# Notebook: a nanobody against a deazaflavin-dependent nitroreductase

Target, a nitroreductase family deazaflavin-dependent oxidoreductase from the Terrabacteria group: MAPPTRLRALRSFAVRYVNPITRLFAGWLPGFALLTYTGRKTGRTYRTPINVLRHGNHYVFALTYGAEESQWVKNILAAGGCKMRRMGRDVRLVEPELLINPDPRLVPPALRIFGRLARVTEFVRMRAAP

Starting design, a nanobody (VHH): EVQLVESGGGLVEAGGSLRLSCVASGLTFNTYVVAWFRQVPGQEREFVSHIIVRLDVTYYADSVKGRFTISRDNAKNAMYLQMNELKPDDTAVYYCAAISSERIIAPRSPENYFWGQGTQVTVSS

Every structure and outcome below is computed by a structure prediction model, and none has been tested in the laboratory. Residues are numbered sequentially along each chain.

## Trial 1: E102R and I105P

Per the model, E102R with I105P, both in CDR3, probably enhances recognition of the target. The pair is carried forward.

In the starting design, E102 makes only slight contact with the target's I100. R102 packs against I100, shares a backbone-backbone H-bond with it, and uses its side chain to H-bond the backbone of target N101. I105 gives up its backbone H-bond and packing at target L98, and P105 rests on target E97 instead. Neighboring R103 gains a salt bridge with E97. A plausible reason is that a polar side chain engaging the target's backbone suits position 102, but the two mutations are not separated.

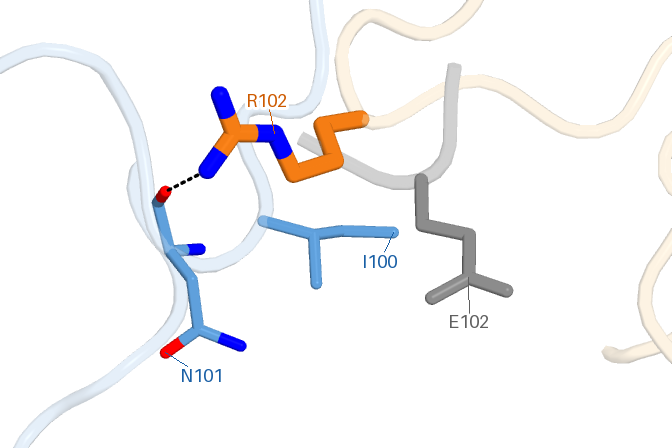
Close-up of E102R, with the old side chain in gray, the new one in orange and target residues I100 and N101 in blue. In every panel, a dashed line is a polar contact in that particular model; the description keeps to bonds found in a majority of the models.

## Trial 2: I52V and P105D

Predicted affinity for the target after I52V (CDR2) and P105D (CDR3): strongly reduced. The best design so far stays as it was.

V52 trades a marginal touch on target L77 for one on L98. P105 had packed on target E97; D105 instead H-bonds the backbone of target D103 and packs on L106. The whole pose shifts, and R102 loses its H-bonds to I100 and N101 while R103 loses its salt bridge with E97. An acidic side chain is probably a poor fit beside the acidic E97, though I52V may contribute.

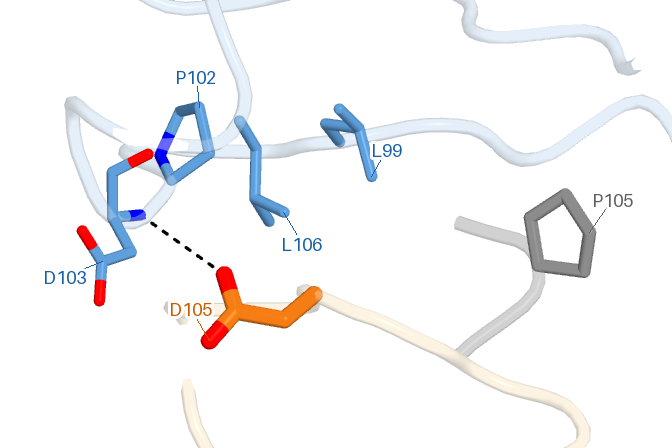
Close-up of P105D, with the old binder laid onto the new pose and target residues L99, P102, D103 and L106 drawn.

## Trial 3: I52F and V57I

Affinity annotation (I52F, V57I; both CDR2): a large predicted decline from the best design so far, which is kept.

On paper the contacts grow. F52 packs on target L77 and L98, where I52 hardly reaches L77. I57 keeps V57's packing on target K74, L77 and A78 and adds R40. Yet the pose shifts, so these contacts belong to a different arrangement. The added bulk may be what displaces the loop, but the contacts alone do not explain so large a drop.

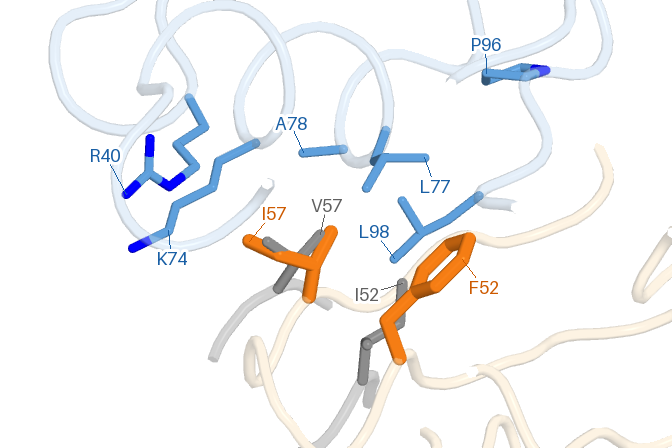
Close-up of V57I and I52F, with target residues R40, K74, L77, A78, P96 and L98 drawn.

## Trial 4: I52N and L55F

So here's the deal with the I52N, L55F variant: it is predicted to bind the target much worse. Neither CDR2 mutation is kept.

Before the change, I52 grazes target L77, while L55 packs on target A67, E68 and K74. Afterwards the model cannot settle on a placement for either new side chain, so there are no contacts to compare. Polar N52 near a leucine and bulky, aromatic F55 in place of a compact leucine are both plausible causes, and the trial cannot tell them apart.

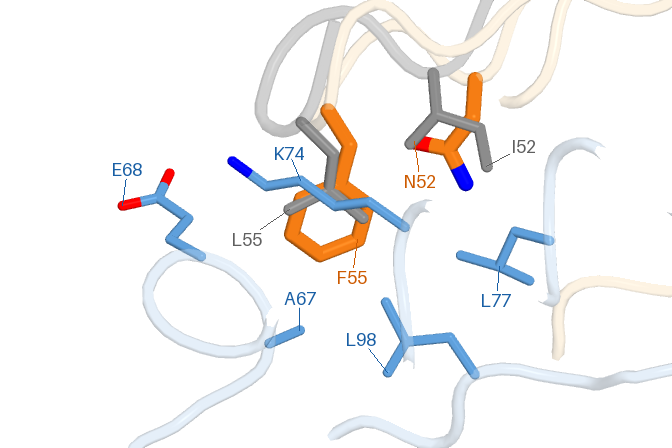
Close-up of L55F and I52N, with target residues A67, E68, K74, L77 and L98 drawn.

## Trial 5: R102N and I104V

Per the model, R102N with I104V, both in CDR3, probably enhances recognition of the target. The variant becomes the best design so far.

N102 keeps the backbone-backbone H-bond with target I100 and the packing there. Its side chain now H-bonds the backbone of I100, where R102 had reached that of N101. V104 keeps I104's backbone-backbone H-bond with target L98 but loses the packing on it. Asparagine, polar yet uncharged, may serve this stretch of backbone well; how much I104V adds is unknown.

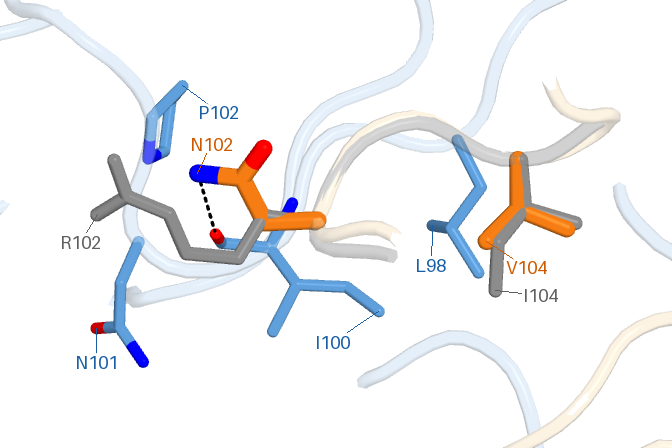
Close-up of R102N and I104V, with target residues L98, I100, N101 and P102 drawn.

## Trial 6: N102R and A106V

Predicted affinity for the target after N102R and A106V, both in CDR3: strongly reduced. N102 and A106 stay.

R102 retains the backbone-backbone H-bond with target I100, but the side-chain H-bond and the packing on I100 are gone. A106 has no lasting contact with the target, whereas V106 packs on target E95. Nearby, R103 stops packing on L106. Loss of the side-chain engagement at position 102 is a reasonable suspect, with A106V a possible partner in the decline.

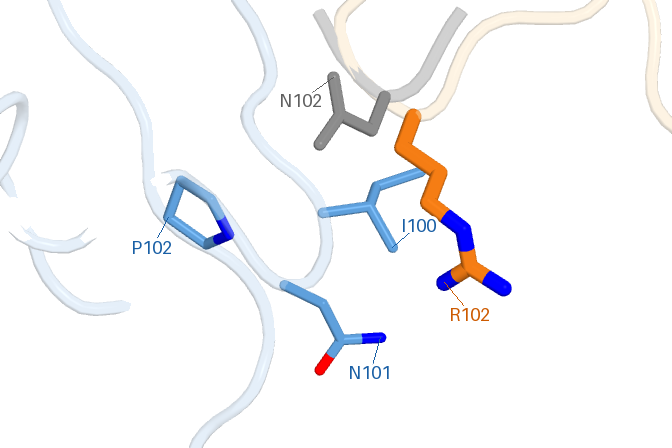
Close-up of N102R, with target residues I100, N101 and P102 drawn.

## Trial 7: I99T and A106V

Affinity annotation (I99T, A106V; both CDR3): a predicted decline from the best design so far, which remains in place.

Neither position holds a lasting contact with the target, before or after. I99T swaps a greasy side chain for a smaller polar one, and A106V adds a little hydrophobic bulk that finds nothing to rest on. N102 even gains a side-chain H-bond to the backbone of target N101. The contacts therefore do not explain the result.

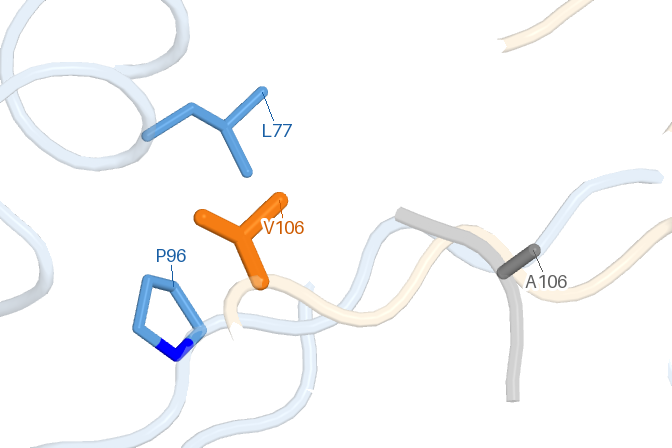
Close-up of A106V, with the old binder laid onto the new pose and target residues L77 and P96 drawn.

## Trial 8: A106V and S109T

So here's the deal with the A106V, S109T variant: it is predicted to bind the target worse. The best design so far is unchanged.

Both mutations sit in CDR3 and both are modest, each adding a little bulk. Neither the old side chains nor the new ones make a lasting contact with the target. With nothing gained or lost at the interface, the contacts offer no reason for the decline.

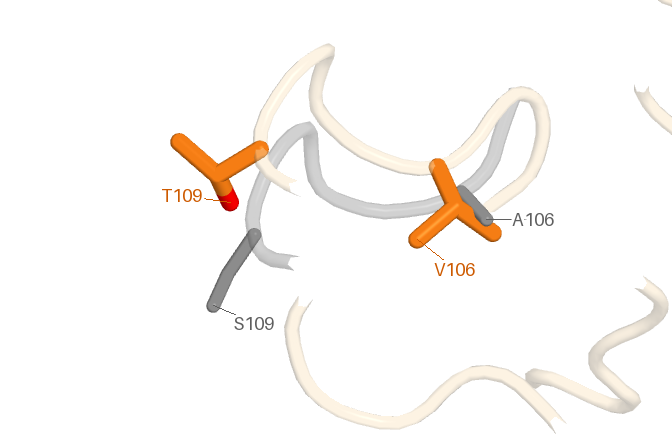
Close-up of A106V and S109T, with no target residue near enough to be drawn.

## Trial 9: A106V and R108P

Per the model, A106V with R108P, both in CDR3, probably enhances recognition of the target. Both mutations are carried forward.

Here V106 does engage the target: it packs on P96 and shares a backbone-backbone H-bond with it, where A106 had no steady contact. R108 only grazes target E95, and P108 touches nothing, so little is given up there. P105 packs on E97 again, while I52 loses its packing on L77. Proline is rigid, and P108 may help hold the loop where V106 can reach the target, but neither mutation is tested alone.

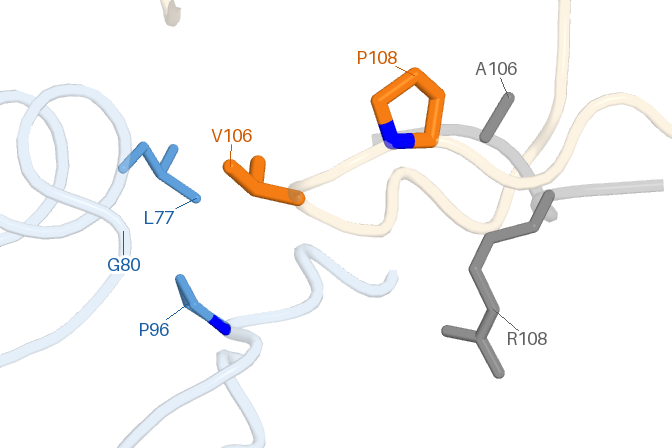
Close-up of A106V and R108P, with the old binder laid onto the new pose and target residues L77, G80 and P96 drawn.

## Trial 10: T58M and R103M

Predicted affinity for the target after T58M (CDR2) and R103M (CDR3): reduced. Neither mutation is kept.

M58 grazes target A78 just as T58 does. M103 still packs on target E97, L99 and L106, as R103 did, but an uncharged side chain cannot keep the salt bridge with E97. It also removes a positive charge lying close to the target's R125, which evidently does not compensate. The lost charge pairing is the likeliest reason, with T58M not excluded.

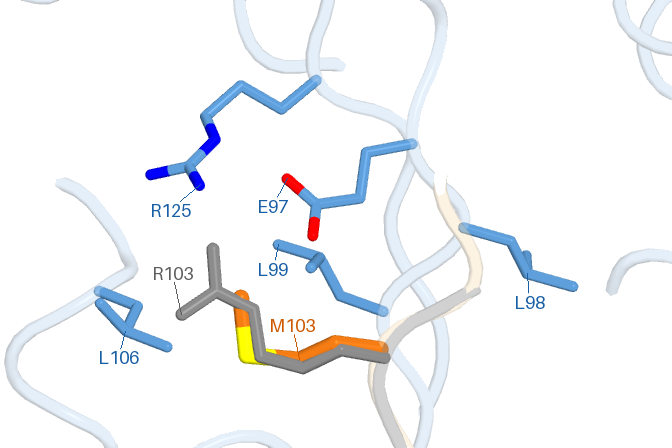
Close-up of R103M, with target residues E97, L98, L99, L106 and R125 drawn.

## Trial 11: L55I and V104I

Affinity annotation (L55I in CDR2, V104I in CDR3): no predicted departure from the best design so far, which is retained.

I55 packs on target A67 and E68 exactly as L55 does. I104 keeps the backbone-backbone H-bond with target L98 and adds packing on it. Elsewhere, R54 no longer packs on E68. Both mutations swap one aliphatic side chain for a similar one, which fits the flat result, though small opposing effects could be hidden.

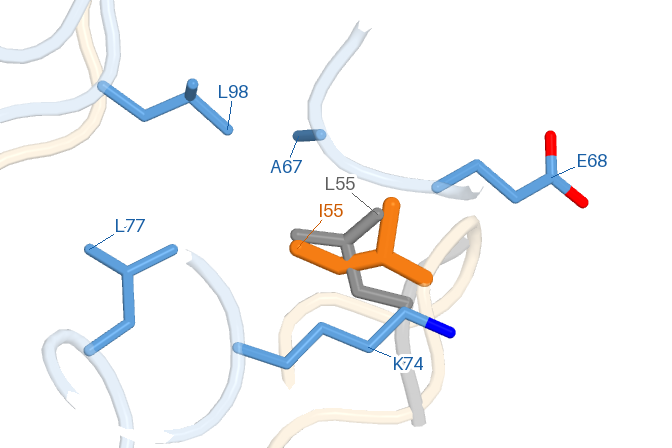
Close-up of L55I, with target residues A67, E68, K74, L77 and L98 drawn.

## Trial 12: N102S and P105G

So here's the deal with the N102S, P105G variant: it is predicted to bind the target worse. N102 and P105 remain in CDR3.

S102 holds the backbone-backbone H-bond with target I100 but loses N102's side-chain H-bond and its packing there. G105, with no side chain to offer, only grazes target P96 and E97, where P105 packed on E97. V106 gains packing on L77. Smaller side chains at both positions probably give the target less to hold, and the blame cannot be divided.

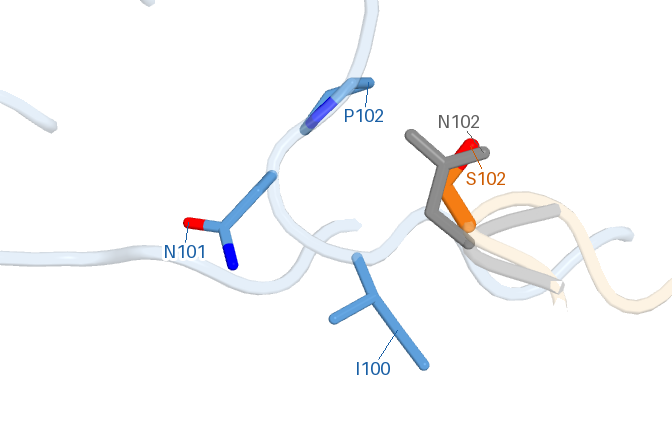
Close-up of N102S, with target residues I100, N101 and P102 drawn.

## Trial 13: L55E and P105H

Per the model, L55E (CDR2) with P105H (CDR3) probably impairs recognition of the target, and severely. The best design so far stands.

L55 packs on target A67 and E68, and P105 on target E97. The model finds no reliable position for E55 or H105, so their contacts cannot be read. Placing an acid where leucine sat against the acidic E68 is an evident mismatch of charge, and a likely contributor; the share due to P105H is unknown.

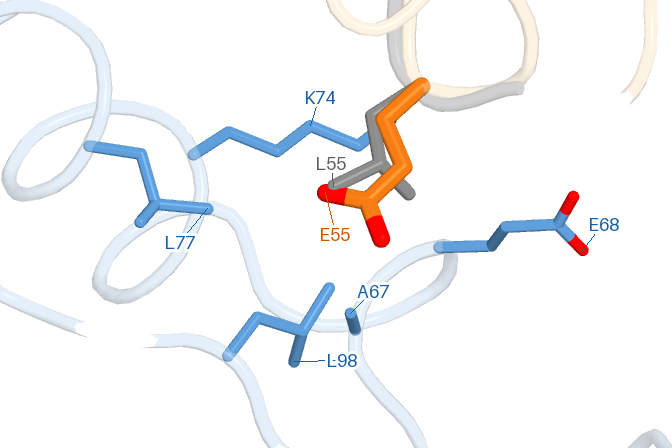
Close-up of L55E, with the variant laid onto the earlier design's pose and target residues A67, E68, K74, L77 and L98 drawn.

## Trial 14: L55I and Y59W

Predicted affinity for the target after L55I and Y59W, both in CDR2: reduced. Neither is carried forward.

I55 again matches L55, packing on target A67 and E68. W59 keeps Y59's packing on target A79 and G80 and adds A78. The contacts, if anything, improve, so they do not explain the decline. Since L55I also appears in the neutral Trial 11, the larger tryptophan is the stronger suspect, but no variant isolates it.

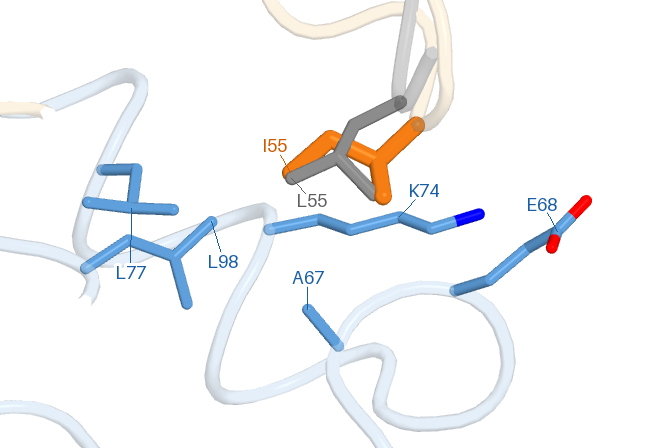
Close-up of L55I, with target residues A67, E68, K74, L77 and L98 drawn.

## Trial 15: R54S and S101L

Affinity annotation (R54S in CDR2, S101L in CDR3): a large predicted decline from the best design so far, which is kept.

R54 packs on target E68 and forms salt bridges with both E68 and E122. S101 merely brushes target I100. In the variant, neither new side chain has a position the model trusts. Serine carries no charge and cannot replace those salt bridges, which probably accounts for part of the loss; S101L may add to it.

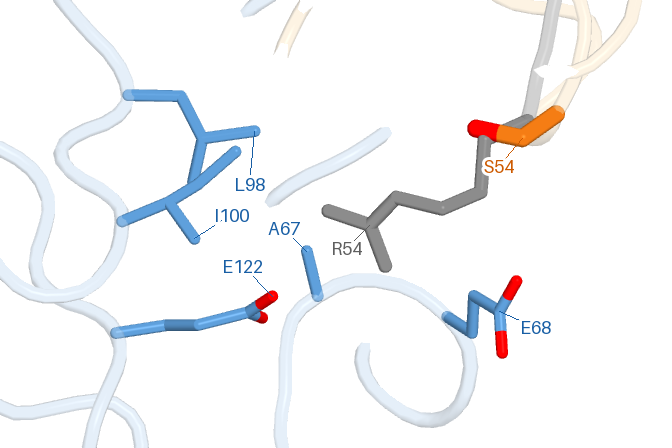
Close-up of R54S, with the variant laid onto the earlier design's pose and target residues A67, E68, L98, I100 and E122 drawn.

## Trial 16: R103H and V106P

So here's the deal with the R103H, V106P variant: it is predicted to bind the target much worse. Both CDR3 positions keep their earlier residues.

H103 H-bonds target E97 and packs on L99, but R103's salt bridge with E97 and its packing on L106 are lost. P106 packs on target E95 and E97, giving up V106's backbone-backbone H-bond and packing at P96. N102 also loses its side-chain H-bond and packing at I100. Histidine is a shorter, weaker base than arginine, which may explain part of the drop.

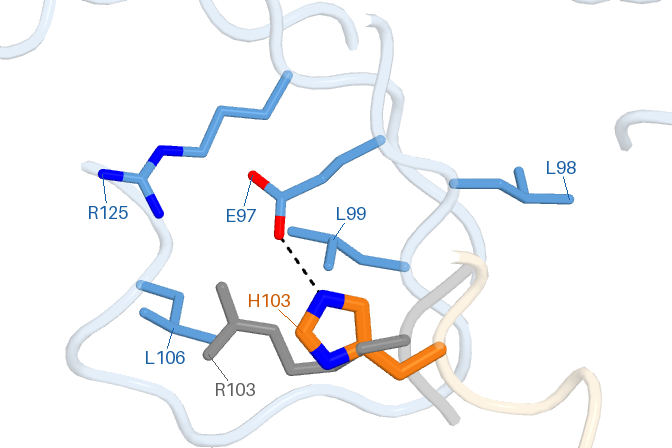
Close-up of R103H, with target residues E97, L98, L99, L106 and R125 drawn.

## Trial 17: V104L and P105G

Per the model, V104L with P105G, both in CDR3, probably impairs recognition of the target. The best design so far is not replaced.

L104 keeps the backbone-backbone H-bond with target L98 and adds packing on L98 and I100. G105 only skims target P96 and E97, losing P105's packing on E97, while V106 gains packing on L77. The extra hydrophobic contact does not rescue the variant. Losing the proline side chain is a plausible reason, but V104L could also contribute.

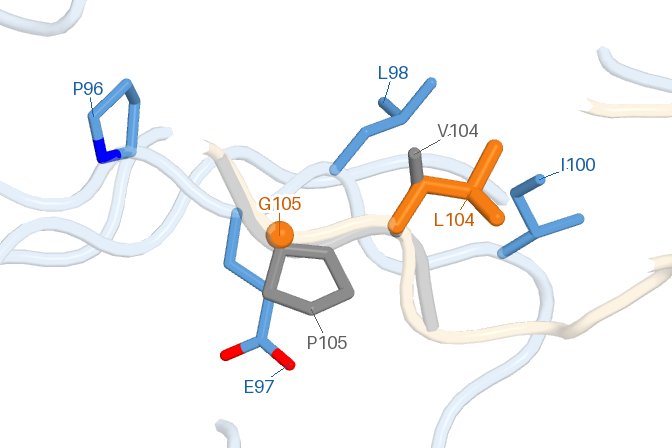
Close-up of V104L and P105G, with target residues P96, E97, L98 and I100 drawn.

## Final design

The overall best is the design from Trial 9. It differs from the start by E102N, I104V, I105P, A106V and R108P, and is predicted to bind far better than the starting design.

Final design: EVQLVESGGGLVEAGGSLRLSCVASGLTFNTYVVAWFRQVPGQEREFVSHIIVRLDVTYYADSVKGRFTISRDNAKNAMYLQMNELKPDDTAVYYCAAISSNRVPVPPSPENYFWGQGTQVTVSS

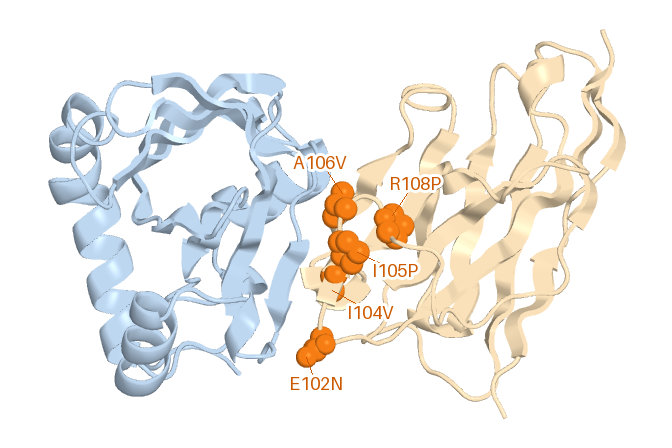
The whole final complex, with the target in pale blue, the binder in pale orange and the side chains that differ from the start as orange spheres.

## What this target wants from a binder

The predictions favor a CDR3 that runs along target residues 96 to 100. Position 102 does best with asparagine, whose side chain engages the backbone of I100; arginine and serine variants that lose this engagement fare worse, though always alongside another mutation. Position 103 favors arginine, long and positive, to pair with E97. Position 104 needs only a modest aliphatic residue, since valine and isoleucine look interchangeable. Position 105 favors proline: aspartate, histidine and glycine all appear in declining variants. Valine at 106 is favored only together with proline at 108, and three pairings without P108 decline.

In CDR2, the predictions favor arginine at 54, facing the acidic E68 and E122, and leucine or isoleucine at 55, against A67 and E68. V57 and Y59 are best left alone, as the larger residues tried there come with declines despite added contacts. I52 is also best kept, although its own contact is slight.

What to avoid, with the doubt that paired mutations leave: acidic side chains beside E68 or E97, loss of the positive charges at 54 and 103, and extra bulk in CDR2. More contacts alone do not predict a better design here.